The binder covered a patch of S-adenosylmethionine decarboxylase from Cyanophyceae where helices, strands and loops meet. The target's sequence, which may be just one domain of the enzyme, was: MECDPTRLTSHHFIAVLPVAQSVYQWREADFVNLLRTAVQQAQLTIVGEAAFSFTPTGVSAVALLAESHIALHFWPEHGKVTIDIHICDYSDRNRQKAETLAQQMTEKLSRSPDPNLQQWQQFSTQG

The starting design was a 112-residue nanobody: EVQLVESGGGLVQAGGSLRLSCVASGIIISDYALAWYRQPPGNERDWVATIGGSTTYYADSVKGRFTVSRDNAKNTLYLQMNSLEPEDTATYYCWDPWNEIWGQGTLVTVSS

Computed backbone of the complex, before any changes:
Amino acid sequence: MECDPTRLTSHHFIAVLPVAQSVYQWREADFVNLLRTAVQQAQLTIVGEAAFSFTPTGVSAVALLAESHIALHFWPEHGKVTIDIHICDYSDRNRQKAETLAQQMTEKLSRSPDPNLQQWQQFSTQG
Amino acid sequence: EVQLVESGGGLVQAGGSLRLSCVASGIIISDYALAWYRQPPGNERDWVATIGGSTTYYADSVKGRFTVSRDNAKNTLYLQMNSLEPEDTATYYCWDPWNEIWGQGTLVTVSS
């Protein structure tokens, strides 16, 4: 039985994470640096990025990846970051990288490891 | 066990000032972000202000009138409320987002 390497799979990881106190001082550049560092450690490739500061509060940041994207929004009023990771996969080889990215984001934002991704919702679709 | 105890609420005339206090125990206040919320009578809790590290955040409705601060020696969070309006009438709560702990609240009534 042969694998079909032409089937496209989309992996999605979504979370609302509590943040460590140090995150409250972060601005756009800090969130972009977070994304660059976490993506690199997951062995994924950034091809573009953007960030925006909202009024009265809040920061959004996004990284476009060769494999799709990651986006976040910091909510200082709730002490949380909302995160959306979307990673495409042709040969089922990028799921582990997406898991690593989610683990890196958790550790860096909450300074608390979540190796089983219990704070994340996950699903995949195929086309 | 983390506890937050608010005080300083009361009756004040419109245009007046009031300072609320939130005494923390079970945490060292300088290591945590803390927030003020308020619940007007018959309504949901609304965010007012947050202090994290040296950074402060305010809802648009209170910006310029309210100031959040803390005294690390007393392990106490403050909310200085100036130019009070009847719409500021609410029970005010101290909130620790990390531990998800609320205080018991202190009532502020602003009369016209």

Numbering runs sequentially along each chain, without an antibody scheme. On the target, the patch took in helical Gln21, Tyr24, Gln25 and Ser110, strand residues Pro18, Gly79 and Lys80, and loops at 19–20, 55–57 and 76–78. All structures and outcomes here were computed, and none was tested in the laboratory.

The nanobody's CDR1 lay beside target Gln21, CDR2 beside Tyr24, and CDR3 over Pro18 and Lys80, while its framework met the loops around Pro56 and Glu77. Each trial applied edits to the template, the best design so far, and was judged against it. Edited residues always belong to the binder.

Trial 1 combined Asp31→Asn and Tyr32→Glu in CDR1 with Tyr57→His in CDR2, and the variant was expected to be a far weaker binder. Residues 31 and 32 had made backbone hydrogen bonds to target Gln21. Tyr57 had bonded to the backbone of target Tyr24 and rested against Tyr24 and Pro76, a surface that the smaller, more polar histidine may cover poorly. The variant could not be placed reliably on the target, so its new contacts were unknown.

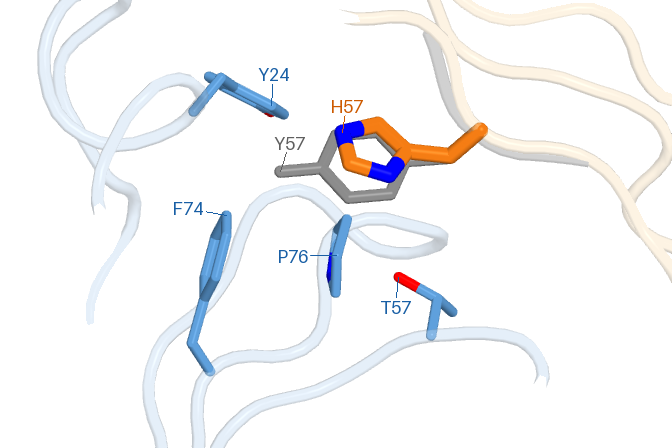
Tyr57→His near target Tyr24 and Pro76, overlaid on the template's pose, with the old side chain gray, the new one orange and target residues blue. Here and below, any dashes link polar atoms that lie close in one sampled model; the text goes by what most predictions agree on, which may be fewer bonds.

Trial 2, with Thr55→Gln in CDR2 and Pro97→Val and Trp98→Ile in CDR3, gave a much poorer predicted binder. Thr55 had only grazed target Tyr24 and Gln25, but Pro97 had lain against Gly79, and Trp98 had spanned Pro18, Val19, Ala20 and Ser110. No dependable pose emerged. Losing proline's rigidity or tryptophan's broad ring could each have contributed.

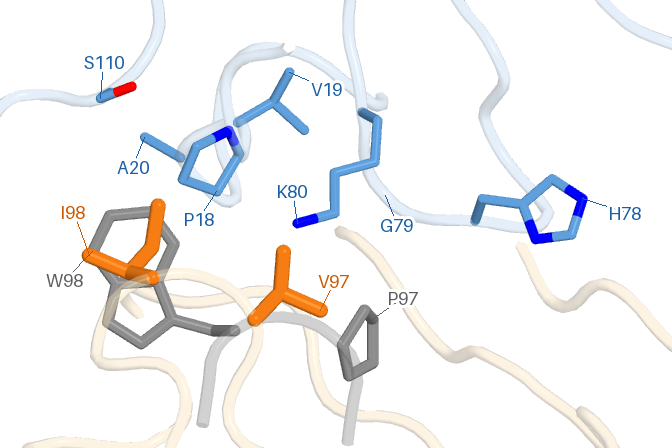
Trp98→Ile and Pro97→Val beside target Pro18, Val19, Gly79 and Ser110.

In trial 3, Gly52→Ile, Trp98→Phe and Glu100→Ile made a design expected to bind far more weakly, and its position was uncertain. The edits added bulk where CDR2 skimmed the target's Gln21–Gln25 helix, shrank the ring over Pro18, and removed Glu100's salt bridge to target Lys80. A hydrocarbon side chain cannot pair with lysine's charge.

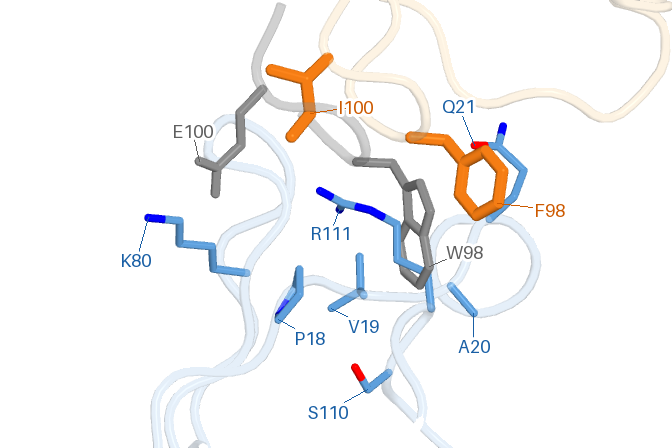
Trp98→Phe and Glu100→Ile near target Pro18, Val19 and Lys80.

Trial 4 paired Tyr32→Val with Tyr58→Phe in CDR2, producing a better predicted binder. Val32 only brushed target Gln21, without the earlier backbone hydrogen bond, and Phe58 remained as marginal to target Pro56 as the tyrosine had been. These contacts did not explain the gain. Both edits entered the template.

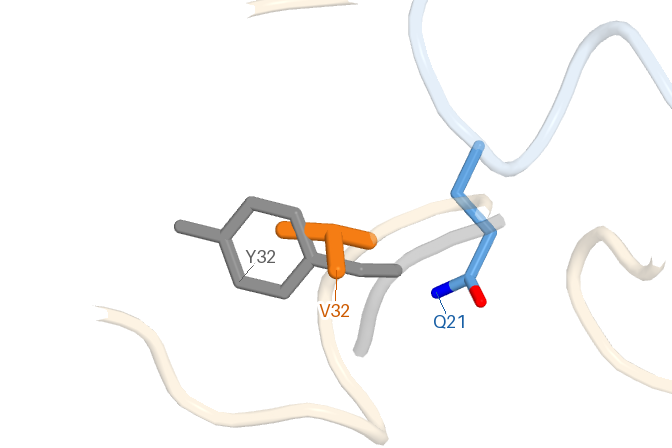
Tyr32→Val beside target Gln21.

Thr55→Ser, Tyr57→Gln and Glu100→Asn made up trial 5, which was expected to be a much weaker binder. In the template, Thr55 now leaned on target Gln25. The variant, which had no trustworthy pose, trimmed that side chain, removed the ring against target Tyr24 and Pro76, and neutralized the partner of Lys80. Polar amides probably replace neither an aromatic face nor a charge well.

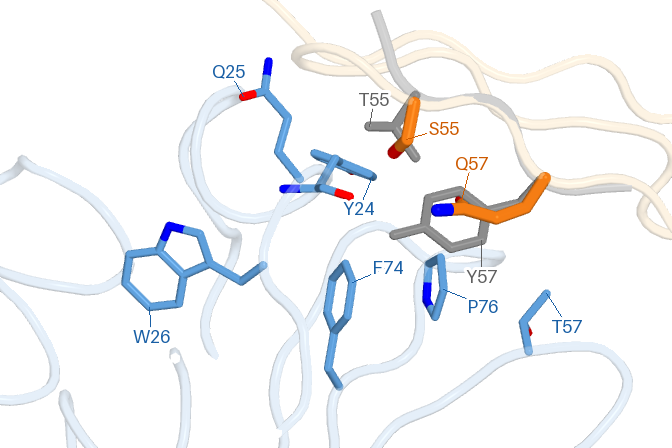
Tyr57→Gln and Thr55→Ser near target Tyr24, Gln25 and Pro76, overlaid on the template's pose.

Trial 6 tried Asp31→Glu and Trp98→Ser, and the result was a far poorer predicted binder that could not be positioned with confidence. The first edit kept the charge on a residue bonded to target Gln21 through its backbone. The second removed nearly all the side chain covering Pro18, Val19 and Ser110, making it the likelier cause.

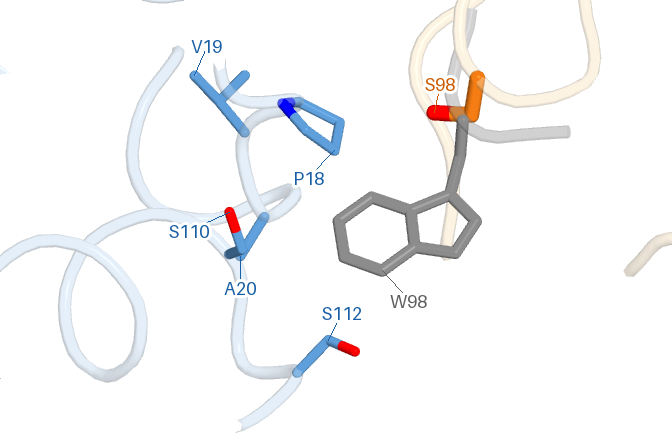
Trp98→Ser facing target Pro18, Val19 and Ser110.

With Ser30→Leu in CDR1 and Gly52→Ser, trial 7 was expected to be a far weaker binder. Ser30 had made a backbone hydrogen bond to target Gln21, and Gly52 had lain at the edge of contact with the same helix. No clear pose showed what replaced this. Position 52 may have little room, or may need a backbone shape that glycine adopts most easily.

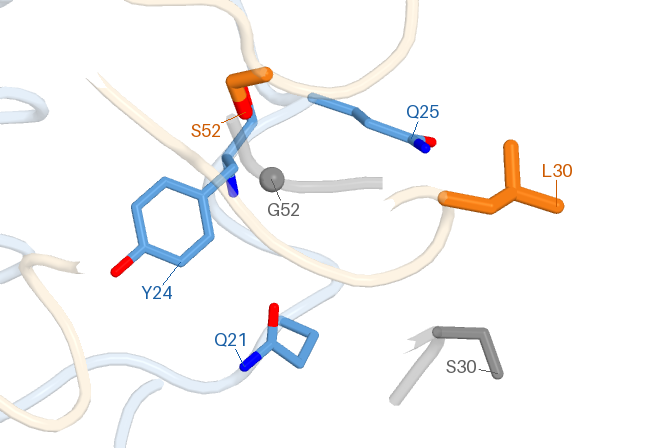
Gly52→Ser and Ser30→Leu near target Gln21, Tyr24 and Gln25.

Trial 8 introduced Gly52→Phe, Thr55→Met and Glu100→Trp, giving a much poorer predicted binder of uncertain placement. Larger side chains beside target Tyr24 and Gln25 may have crowded the helix, and the salt bridge to Lys80 was no longer possible.

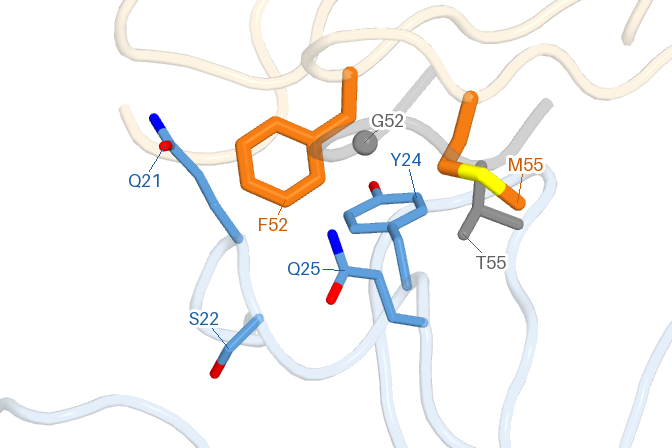
Gly52→Phe and Thr55→Met beside target Gln21, Tyr24 and Gln25.

In trial 9, Gly53→Phe, Tyr57→Gly and Phe58→Tyr, all in CDR2, yielded a design expected to be a much weaker binder. Gly53 had formed a backbone hydrogen bond to target Gln21, while residue 58 had scarcely reached Pro56. Glycine at 57 left no side chain to meet Tyr24 and Pro76, a plausible cost, though the pose was too uncertain to confirm it.

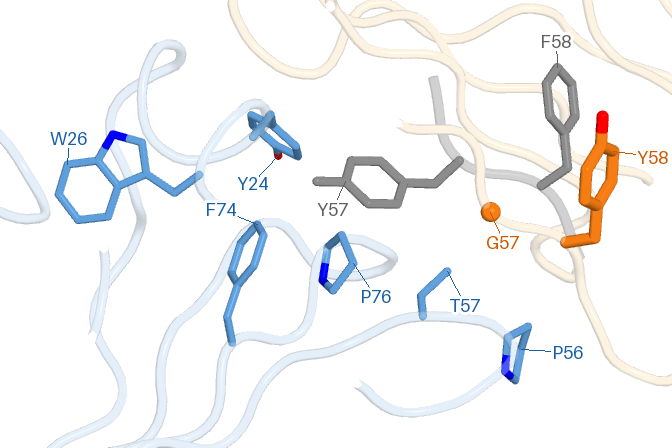
Tyr57→Gly and Phe58→Tyr near target Tyr24, Pro56 and Pro76.

Trial 10, Gly53→Ser with Phe58→Thr, was a far poorer predicted binder and lacked a reliable pose. Serine could in principle have kept the backbone bond to target Gln21, and Phe58 had hardly met Pro56, so the old contacts offered little explanation.

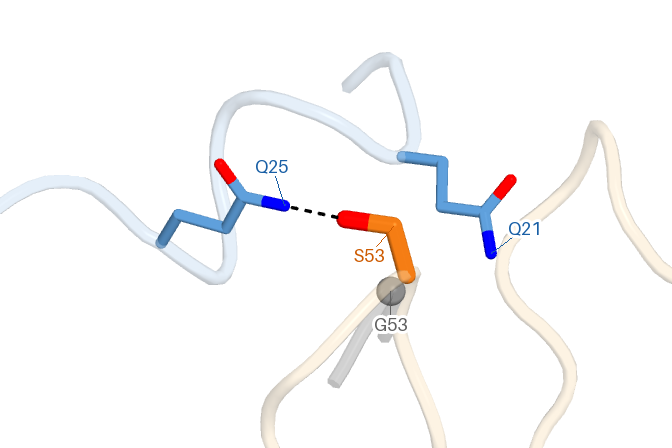
Gly53→Ser near target Gln21 and Gln25.

Asp31→Leu and Thr55→Val came together in trial 11, and the design was expected to be a far weaker binder. Both replaced polar side chains with nonpolar ones, at residues that had bonded to target Gln21 and rested on Gln25, respectively. With no credible pose, the loss could not be traced to either.

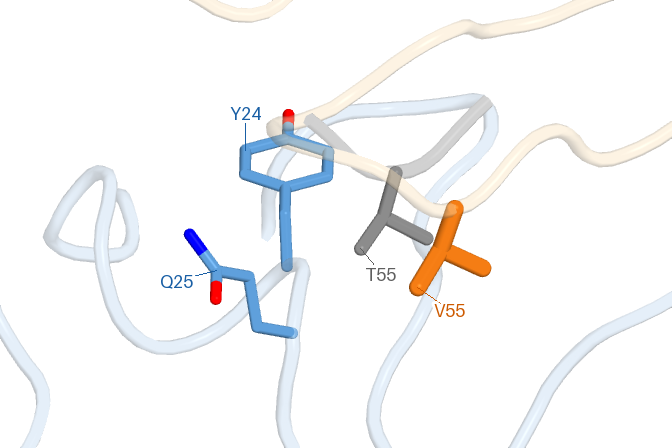
Thr55→Val beside target Tyr24 and Gln25.

Trial 12 combined Gly52→Ser, Gly53→Tyr and Phe58→Tyr into a much poorer predicted binder, whose placement was unresolved. Residue 58 regained a hydroxyl on the fringe near target Pro56. Both glycines facing the Gln21 helix acquired side chains, which may have crowded or reshaped the CDR2 turn.

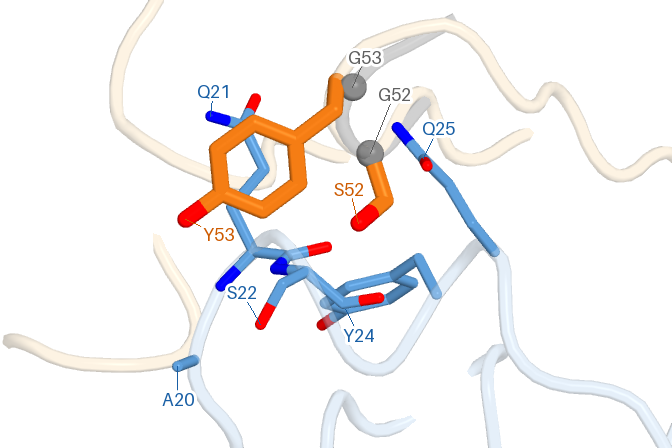
Gly53→Tyr and Gly52→Ser near target Gln21, Tyr24 and Gln25, overlaid on the template's pose.

For trial 13, Asp31→Thr and Glu100→Thr gave a design expected to be a far weaker binder, with no settled pose. Asp31 had held target Gln21 through its backbone, whereas Glu100 had needed its side chain to pair with Lys80. Threonine, short and neutral, could not make that salt bridge.

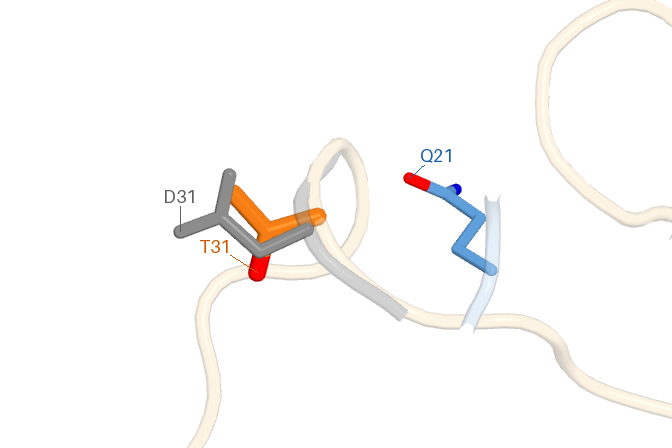
Asp31→Thr beside target Gln21.

Trial 14 brought Val32→Tyr, Gly53→Pro and Thr55→Val, and the variant was expected to be a stronger binder. Tyr32 made fuller contact with target Gln21, Pro53 rested against Gln21 in place of glycine's backbone bond, and Val55 kept the contact with Gln25. Binder Ala33 gained a backbone hydrogen bond to Gln21, and Ser54 a hydrogen bond to Gln25. Meanwhile, Ser30 lost its bond to Gln21 and Tyr57 stopped packing against Tyr24.

Proline may have fixed the turn in a suitable shape, which phenylalanine, serine and tyrosine would not do, but its effect was not isolated. Val55 had also appeared in trial 11, so it did not ensure a gain. All three edits were carried forward.

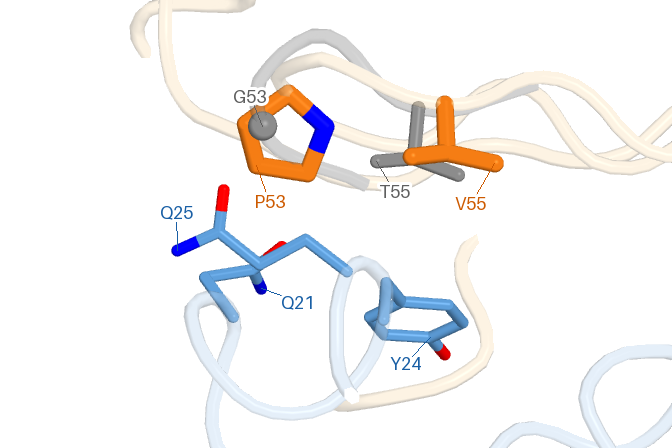
Gly53→Pro and Thr55→Val against target Gln21, Tyr24 and Gln25.

Trial 15, with Tyr32→Ser, Val55→Ser and Trp98→Pro, was a far poorer predicted binder and could not be placed securely. Each edit shrank a side chain that had lain against the target: at Gln21, at Gln25, and across Pro18, Val19 and Ser110. The combined loss of covered surface probably mattered.

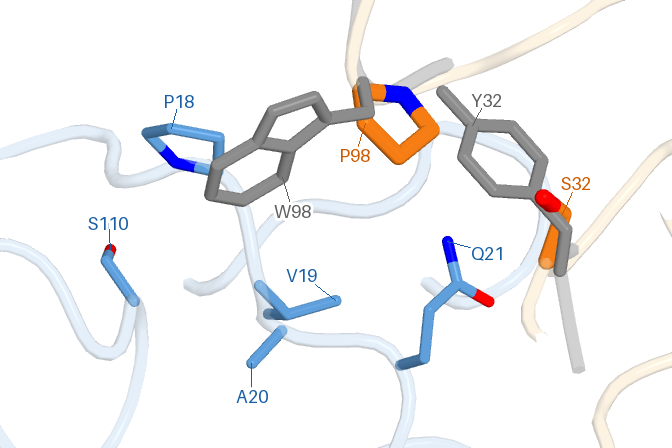
Trp98→Pro and Tyr32→Ser near target Pro18, Val19, Gln21 and Ser110.

In trial 16, Tyr32→His, Ser54→Gly and Tyr57→Phe produced a better predicted binder. His32 only grazed target Gln21, and Gly54 gave up the hydrogen bond to Gln25. Phe57 lost tyrosine's bond to the Tyr24 backbone and its contact with target Thr57, but lay against both Tyr24 and Pro76. Binder Pro53 gained a backbone bond to Gln25 and Val55 reached Tyr24, although Thr50 no longer packed against Pro76. Closer nonpolar contact around Tyr24 may have outweighed the lost bonds. The three edits joined the template together.

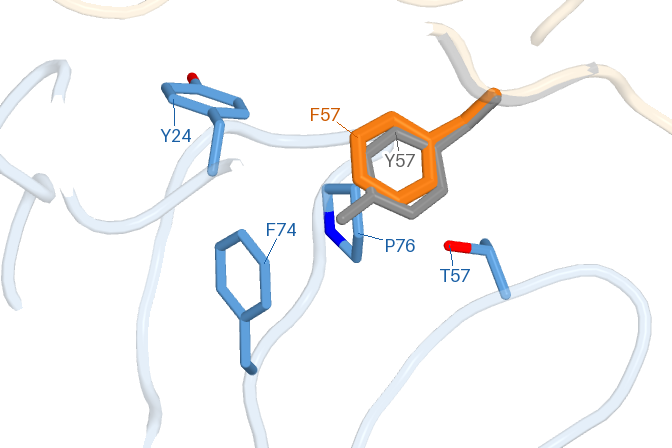
Tyr57→Phe among target Tyr24, Thr57, Phe74 and Pro76.

His32→Lys and Ala33→Tyr, the CDR1 edits of trial 17, made a design expected to be a much weaker binder. His32 had been peripheral, but Ala33 had bonded to target Gln21 through its backbone and nestled against Tyr24. Tyrosine probably did not fit the space of a methyl group, although no firm pose showed this.

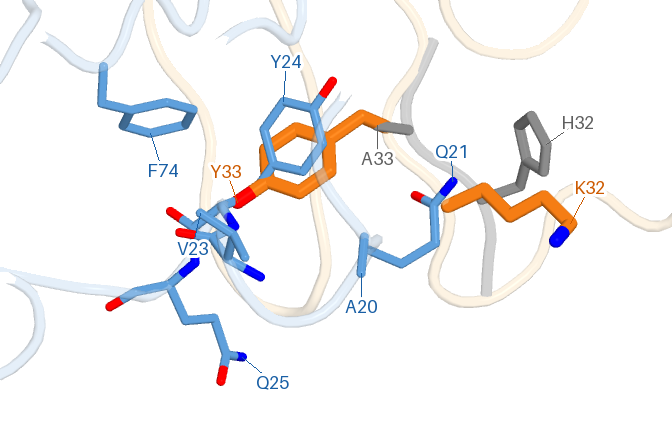
Ala33→Tyr and His32→Lys near target Gln21 and Tyr24, overlaid on the template's pose.

Trial 18 applied Asp31→Leu, Gly54→Ser and Phe57→Tyr, giving a far poorer predicted binder with no dependable pose. Asp31 and Gly54 had only skimmed target Gln21 and Gln25, while Phe57 had rested on Tyr24 and Pro76. Ser54 and Tyr57 had both been present in the trial 14 template, so suspicion fell on Leu31, or on these residues in combination with His32.

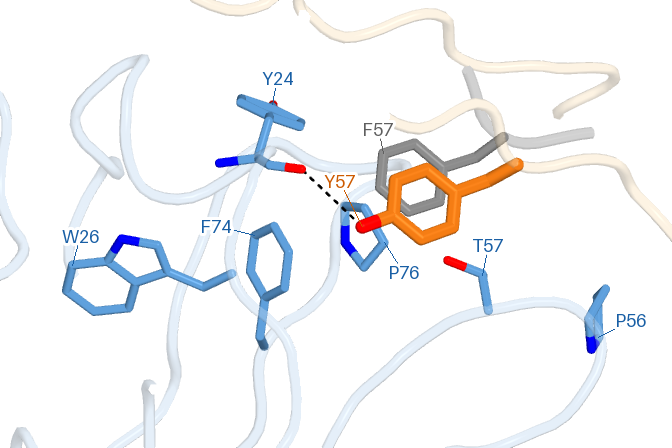
Phe57→Tyr near target Tyr24, Thr57 and Pro76.

The best design overall came from trial 16. It carried Tyr32→His, Gly53→Pro, Ser54→Gly, Thr55→Val, Tyr57→Phe and Tyr58→Phe, had a confidently modelled interface, and was expected to be a far stronger binder than the start. Its sequence was: EVQLVESGGGLVQAGGSLRLSCVASGIIISDHALAWYRQPPGNERDWVATIGPGVTFFADSVKGRFTVSRDNAKNTLYLQMNSLEPEDTATYYCWDPWNEIWGQGTLVTVSS

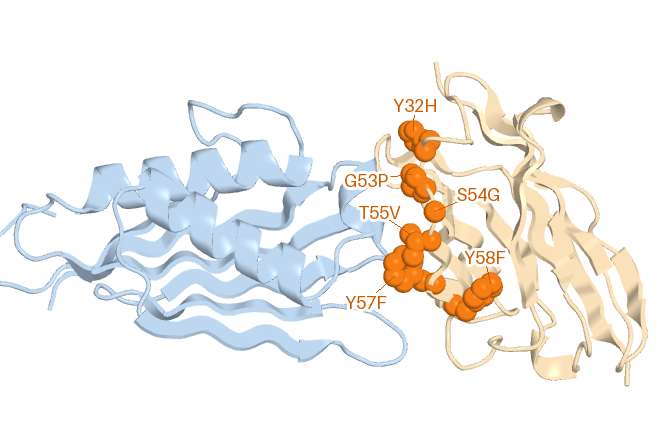
The final complex, with the target pale blue, the binder pale orange and side chains that differ from the start as orange spheres.

The predictions favored a close, largely nonpolar fit around target Tyr24, supplied by binder Ala33, Thr50, Val55 and Phe57, with Phe57 also covering Pro76. They favored compact residues along that helix: Ala33 bonding to Gln21 through its backbone, glycine at 52, and Pro53 resting on Gln21 and bonding to Gln25. In CDR3, they favored tryptophan at 98 over target Pro18, Val19 and Ser110, and an acidic residue at 100 opposite Lys80. Other final contacts were never probed by edits: binder Tyr37 and Trp47 with target Glu77, Trp47 with Thr57, Asp60 with Pro56, and Trp95 with His78.

The predictions disfavored bulky aromatics at 33 and 53, any side chain tried at 52, residues other than tyrosine or phenylalanine at 57, smaller residues at 98 and neutral ones at 100. Every variant that replaced Asp31 also fared much worse, despite its slight final contact. Position 32 was more permissive, holding tyrosine, valine or histidine in successive templates. Because every trial changed several residues at once, these preferences remained inferences from combinations.